# Reading a Regulator's Arginine: A Nanobody Against an AcrR-Family Protein

The most distinctive residue at this site was an arginine: a long, positively charged side chain on a helix, with a tyrosine and a glutamate close by in sequence. A binder there had to satisfy both the charge and the greasy length of that side chain.

The target was a DNA-binding transcriptional regulator of the AcrR family, possibly just one domain of it. The binder was a nanobody, numbered sequentially along the chain. Every structure and every outcome described here came from calculation; nothing was tested at the bench.

Target sequence: MKPNAEEYYNPSREYLSRLINALKEKRYSMTEISRRIGVSRGTIYNHLRDESDPRYRPHPYTLQFALEKLLGEDKSNI

Starting nanobody: QVQLQESGGGLVQAGGSLRLSCAASGSVTSLNSAGWYRQAPGKQREFVAISILSYAQYAGSVKGRFTISRDNAKNTVYLQMNSLEPEDTAVYYCNVPLKGRSYWGQGTQVTVSA

The arginine was the target's Arg18. In the starting model, the binder's Phe47, Ile50 and Ile52 packed against it, and Gln57 hydrogen-bonded to it. Nearby, the binder's Tyr55 lay over the target's Ala22, Lys26 and Leu71, while CDR3 reached Glu7, Tyr9 and Asn10. Each mutant below was compared with the incumbent, the best design so far.

## 1. N32Y with P97L

This mutant paired a CDR1 substitution, N32Y, with a CDR3 substitution, P97L. Together they were predicted to be harmless, no better than the starting design, which remained the incumbent. Asn32 had packed on the target's Tyr8; Tyr32 covered Tyr8 and Tyr15. Pro97 had touched Asn10, whereas Leu97 packed on Glu14, Tyr15 and Arg18. Against those gains, Ser30 lost its hydrogen bond to Tyr8, which may be why the total stayed level.

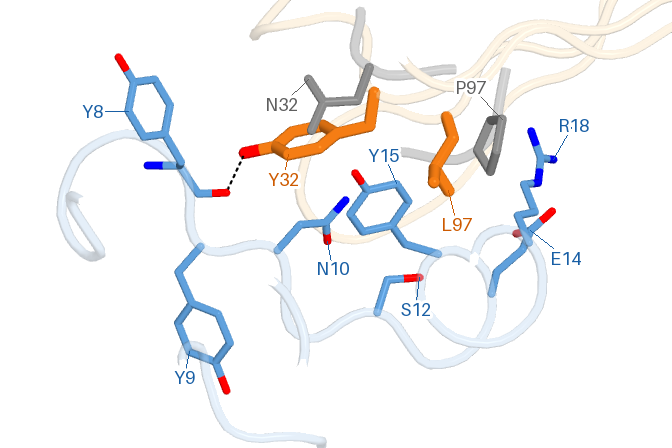
Close-up of N32Y and P97L near target residues Tyr8, Asn10, Tyr15 and Arg18, with the old side chains gray, the new ones orange and the target's residues blue. Here and below, any dashes link polar atoms that lie close in one sampled model; the text goes by what most predictions agree on, which may be fewer bonds.

## 2. T29S with Q57M

T29S in CDR1 was joined by Q57M in CDR2. The calculation saw no real change, and the incumbent stayed. Ser29 gained a hydrogen bond to the target's Glu7, which Thr29 had only grazed. Met57 gave up Gln57's hydrogen bond to Arg18 but packed on Arg18, Asn21, Ala22 and Glu25. A polar contact had probably been traded for a broader nonpolar one.

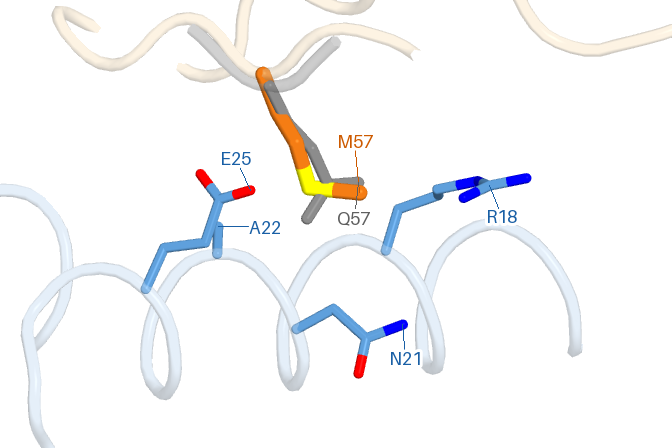
Close-up of Q57M near target residues Arg18, Asn21, Ala22 and Glu25.

## 3. P97L

Here the CDR3 substitution P97L was made alone. It was favored by the calculation, and the mutant became the incumbent. Proline had touched only the target's Asn10; leucine packed on Glu14, Tyr15 and Arg18, probably because its larger nonpolar side chain suited the tyrosine ring and the arginine's carbon chain. The whole pose shifted too. Ser30 now hydrogen-bonded to Glu7 rather than Tyr8, and Asn32 hydrogen-bonded to the backbone of Tyr8, while Tyr37 lost its hydrogen bond to Glu14.

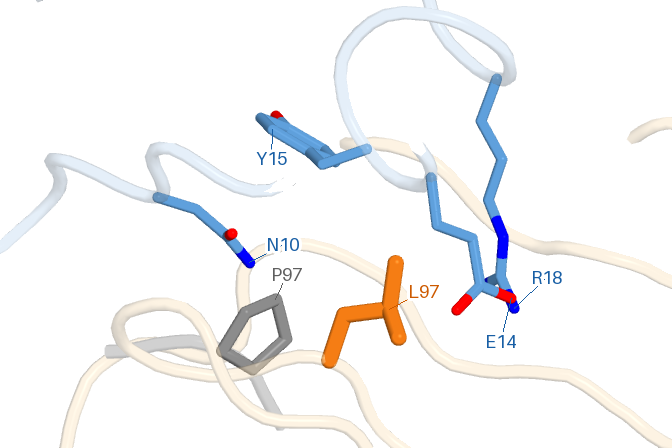
Close-up of P97L near target residues Asn10, Glu14, Tyr15 and Arg18.

## 4. N32V

N32V replaced a polar CDR1 side chain with a nonpolar one. It was predicted to destabilize the complex badly, so the incumbent was kept. Asn32 had hydrogen-bonded to the target's Asn10 and to the backbone of Tyr8, and had packed on Asn10 and Tyr15. Val32 only packed on Tyr8. Valine's side chain cannot form hydrogen bonds, a likely part of the loss.

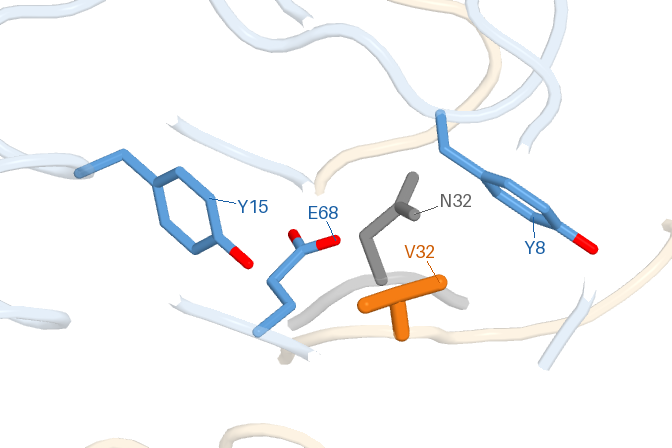
Close-up of N32V near target residues Tyr8, Tyr15 and Glu68, with the old binder laid onto the new pose.

## 5. S30Y with G100S

S30Y in CDR1 came together with G100S in CDR3. Predicted affinity increased, and this mutant became the incumbent. Ser30 had hydrogen-bonded to the target's Glu7 and packed on Tyr8; Tyr30 packed on Met1 and Tyr8 instead. Ser100 kept the backbone hydrogen bond to Asn10 and added packing on Pro11. The larger aromatic side chain may have suited Tyr8, but the pair alone could not divide the credit.

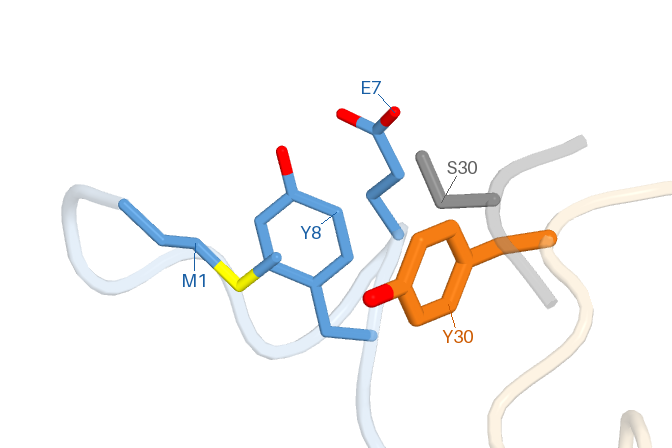
Close-up of S30Y near target residues Met1, Glu7 and Tyr8.

## 6. S33Y

S33Y put a much bulkier side chain into CDR1. It was expected to hurt severely, and the incumbent held. Oddly, the direct contacts survived: like Ser33, Tyr33 packed on the target's Tyr15 and Arg18 and hydrogen-bonded to Arg18. The losses lay elsewhere, with Ile50 leaving Arg18 and Ser100 leaving Pro11. Crowding by the added bulk is a plausible inference, though the contacts do not prove it.

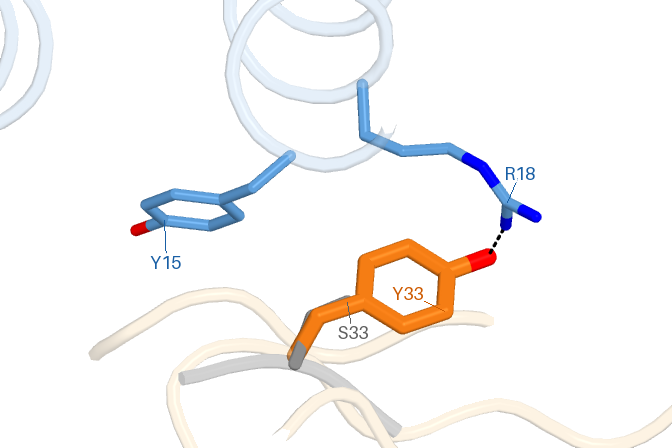
Close-up of S33Y near target residues Tyr15 and Arg18.

## 7. L97R with S102N

Both substitutions, L97R and S102N, fell in CDR3. The calculation strongly disfavored them, and the incumbent stayed. Leu97 had packed on the target's Glu14, Tyr15 and Arg18, and Ser102 had hydrogen-bonded to Glu14. For the mutant, the model found no dependable placement, so its new contacts could not be read. A second positive charge beside Arg18 was a probable liability, but the share due to S102N remained unknown.

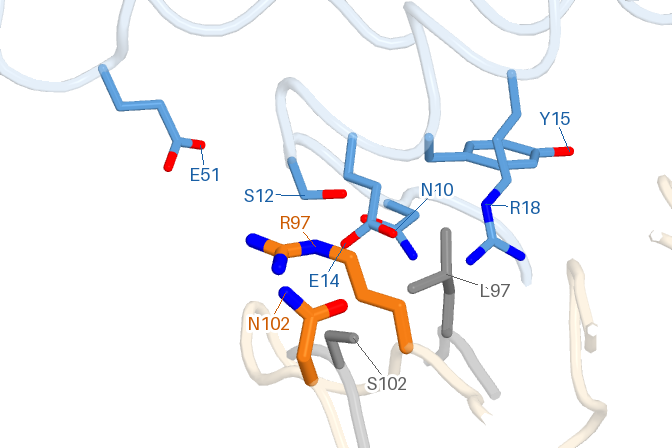
Close-up of L97R and S102N near target residues Glu14, Tyr15 and Arg18, with the mutant laid onto the earlier design's pose.

## 8. Y55K with S100F

Y55K changed CDR2 and S100F changed CDR3. The pair was predicted to be very harmful, leaving the incumbent in place. Tyr55 had packed on the target's Ala22, Lys26 and Leu71; Ser100 had packed on Pro11, with a backbone hydrogen bond to Asn10. Again the mutant gave no trustworthy pose. Lysine would have brought a positive charge toward Lys26, a likely problem, though phenylalanine's part could not be separated.

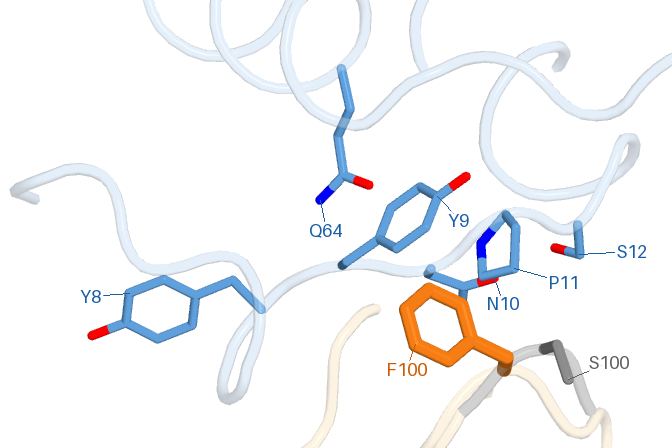
Close-up of S100F near target residues Asn10, Pro11 and Ser12, with the mutant laid onto the earlier design's pose.

## 9. Q57M with L98Q

Q57M returned in CDR2, now alongside L98Q in CDR3. The combination was predicted to be helpful and became the incumbent. Gln57 had packed on the target's Glu25 alone; Met57 reached Asn21 and Ala22 as well. Residue 98 barely met Asn10 before or after. Elsewhere, Tyr37 gained a hydrogen bond to Arg18 and Tyr55 one to Glu25. Which substitution mattered was unresolved, especially as Q57M had made no difference alongside T29S.

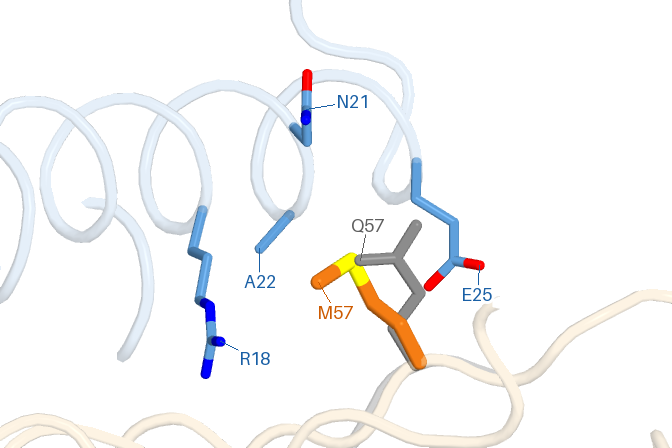
Close-up of Q57M near target residues Arg18, Asn21, Ala22 and Glu25.

## 10. Y55W with Y58R

Two CDR2 tyrosines changed, through Y55W and Y58R. Predicted affinity decreased, and the incumbent stayed. Trp55 still packed on the target's Ala22, Glu25, Lys26 and Leu71 but lost Tyr55's hydrogen bond to Glu25. Arg58 lost even the marginal contact Tyr58 had made with Glu25. Tyr37 also lost its hydrogen bond to Arg18. Aromatic bulk at 55 was apparently not enough to offset these losses.

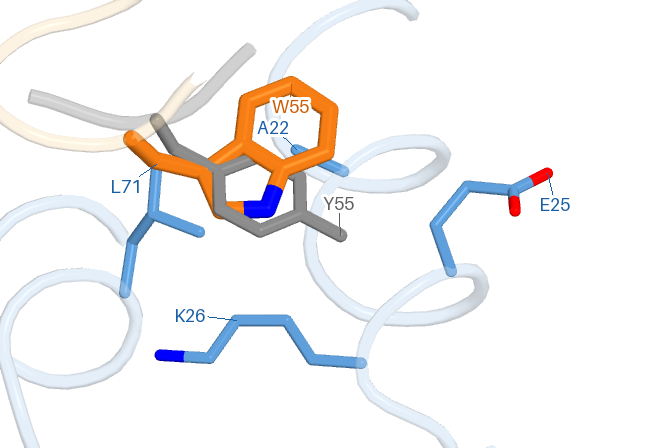
Close-up of Y55W near target residues Ala22, Glu25, Lys26 and Leu71.

## 11. Y30S

Y30S restored the original CDR1 serine in the improved background. It was predicted to destabilize the complex strongly, so the incumbent kept Tyr30. Ser30 regained a hydrogen bond to the target's Glu7 and still packed on Tyr8, yet Ile52 lost its packing on Leu71. The small polar side chain probably could not replace the tyrosine's aromatic surface. This single change supported Tyr30 as a real contributor to the earlier paired gain.

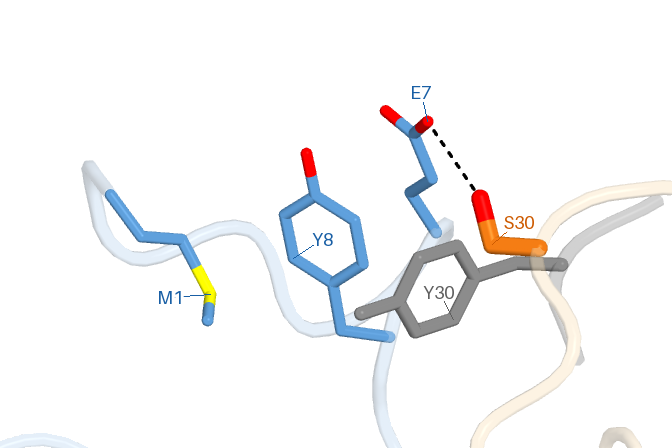
Close-up of Y30S near target residues Met1, Glu7 and Tyr8.

## 12. Y55I with L97V

Y55I in CDR2 and L97V in CDR3 both trimmed nonpolar contact surface. The pair was heavily disfavored by the calculation, and the incumbent remained. Tyr55 had packed on the target's Ala22, Glu25, Lys26 and Leu71 and hydrogen-bonded to Glu25; Leu97 had covered Glu14, Tyr15 and Arg18. No reliable mutant pose emerged. Smaller side chains may have left both patches underfilled, but blame could not be apportioned.

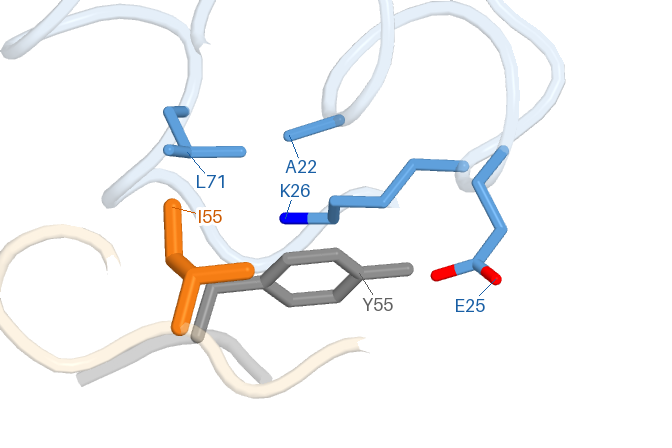
Close-up of Y55I near target residues Ala22, Glu25, Lys26 and Leu71, with the mutant laid onto the earlier design's pose.

## 13. Y30L with S33Y

Y30L and S33Y sat close together in CDR1. They were expected to hurt greatly, and the incumbent stood. Tyr30 had packed on the target's Tyr8; Leu30 found no lasting partner, although the neighboring Leu31 moved onto Tyr8. Tyr33 kept its packing on Tyr15 and Arg18 but not Ser33's hydrogen bond to Arg18. Asn32 lost its hydrogen bonds to Asn10 and the Tyr8 backbone. Since S33Y had been very harmful alone, Y30L could not be judged separately.

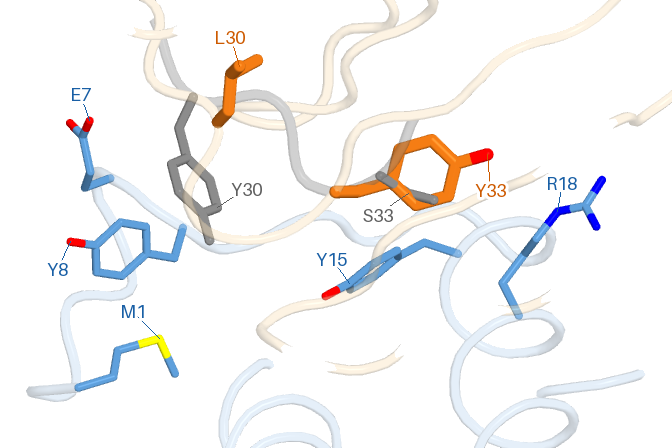
Close-up of Y30L and S33Y near target residues Met1, Glu7, Tyr8, Tyr15 and Arg18.

## 14. G35I with S100D

G35I in CDR1 was combined with S100D in CDR3. The mutant was predicted to be seriously harmful, and the incumbent was retained. Ile35 packed on the target's Arg18, which Gly35 had only brushed, and Asp100 kept Pro11 but lost the backbone hydrogen bond to Asn10. Tyr37 lost its hydrogen bond to Arg18, and Tyr55 lost its contacts with Glu25. Isoleucine's extra bulk may have disturbed its neighbors, but the pairing hid the cause.

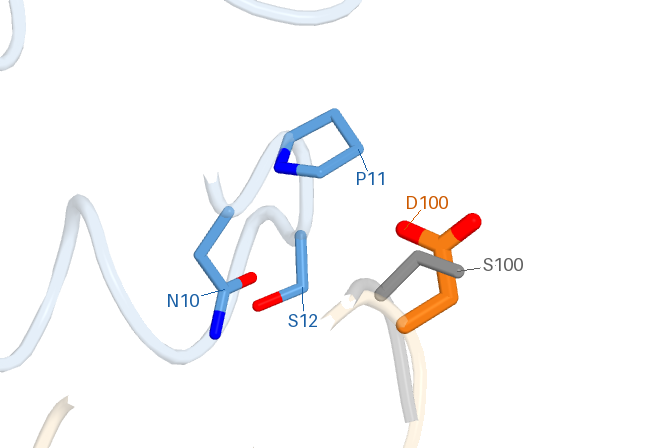
Close-up of S100D near target residues Asn10, Pro11 and Ser12.

## 15. S100Q

S100Q lengthened a polar CDR3 side chain. The calculation called it neutral, and the incumbent kept its serine. Gln100 still packed on the target's Pro11, while the backbone hydrogen bond to Asn10 disappeared. That bond was apparently not essential to the prediction, and a larger polar side chain was tolerated here.

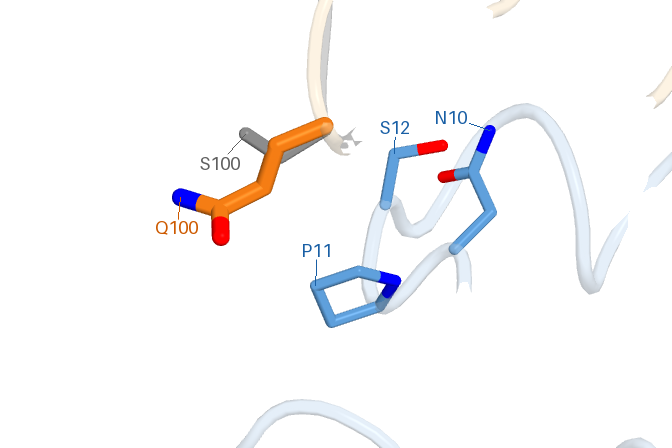
Close-up of S100Q near target residues Asn10, Pro11 and Ser12.

## 16. Y58F

Y58F kept the aromatic ring in CDR2 but made it less polar. It was predicted to be harmless, without improving on the incumbent. Tyr58 had barely approached the target's Glu25, and Phe58 did no more. With so little contact at stake, an even result was unsurprising.

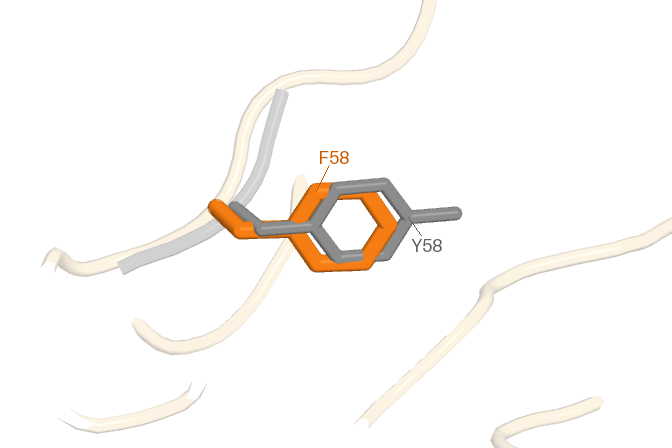
Close-up of Y58F, with no target residue close enough to be drawn.

## 17. N32S with Y58L

N32S in CDR1 accompanied Y58L in CDR2. Predicted affinity decreased, and the incumbent stayed. Ser32 kept the hydrogen bond to the target's Asn10 and the packing on Asn10 and Tyr15, but lost the one to the Tyr8 backbone. Leu58 dropped its slight contact with Glu25, and Tyr55 lost its contacts with Glu25 too. Serine's shorter side chain may have reached less well, though Y58L could have contributed.

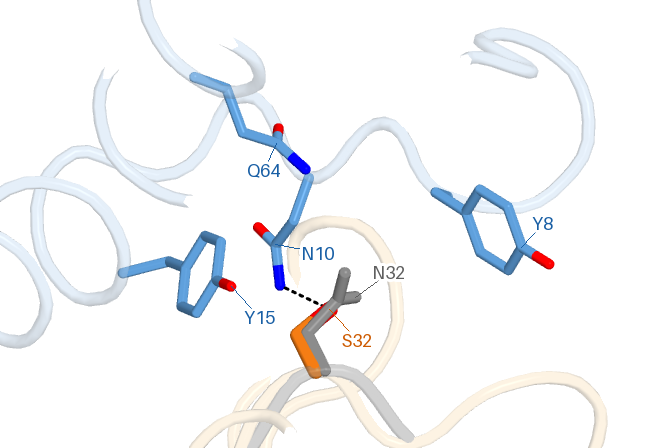
Close-up of N32S near target residues Tyr8, Asn10 and Tyr15.

## 18. M57N

M57N swapped a long nonpolar CDR2 side chain for a short polar one. The calculation registered no meaningful difference, so the incumbent survived. Asn57 held on to the target's Glu25 but let go of Asn21 and Ala22; Tyr37 also lost its hydrogen bond to Arg18, and Ile52 its packing on Leu19. Methionine's wider contact was evidently not decisive.

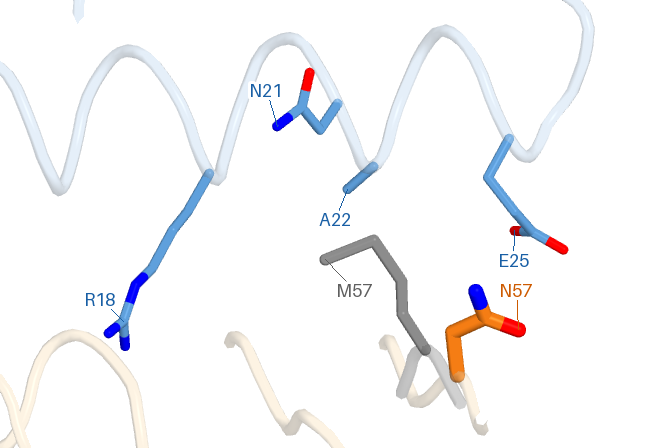
Close-up of M57N near target residues Arg18, Asn21, Ala22 and Glu25.

## The final design

The overall best was the mutant that introduced Q57M and L98Q on top of P97L, S30Y and G100S. It was predicted to be far better than the starting nanobody, with a confidently modelled interface.

Final nanobody: QVQLQESGGGLVQAGGSLRLSCAASGSVTYLNSAGWYRQAPGKQREFVAISILSYAMYAGSVKGRFTISRDNAKNTVYLQMNSLEPEDTAVYYCNVLQKSRSYWGQGTQVTVSA

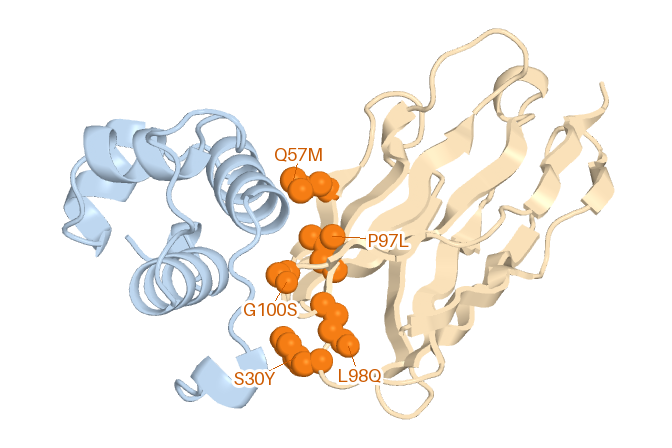
The whole final complex, with the target pale blue, the binder pale orange and the side chains that differ from the start shown as orange spheres.

## What this target wanted from a binder

The predictions favored a nonpolar side chain at 97 against the target's Tyr15 and Arg18. Leucine helped on its own; arginine and valine fared badly, though only in pairs. At 30 they favored tyrosine beside Tyr8: returning to serine alone was very costly, while leucine was tested only with the harmful S33Y.

Position 32 favored asparagine, able to hydrogen-bond to Asn10 and the Tyr8 backbone. Valine alone was strongly disfavored, and tyrosine and serine brought no gain in their pairs. Position 33 favored a small serine facing Tyr15 and Arg18; tyrosine was best avoided.

Tyrosine looked best at 55, combining packing on Ala22, Lys26 and Leu71 with a hydrogen bond to Glu25. Lysine, tryptophan and isoleucine all accompanied losses, but never alone. Position 57 was permissive, and the value of L98Q was never isolated. At 100, serine and glutamine were equivalent, while phenylalanine and aspartate appeared only in failing pairs. Position 58 accepted phenylalanine and offered little contact to exploit.

In short, the predictions favored nonpolar cover for Arg18 and Tyr15, an aromatic beside Tyr8 and an asparagine reaching Asn10. They advised against extra bulk at 33 and, more tentatively, against new positive charge near Arg18 or Lys26.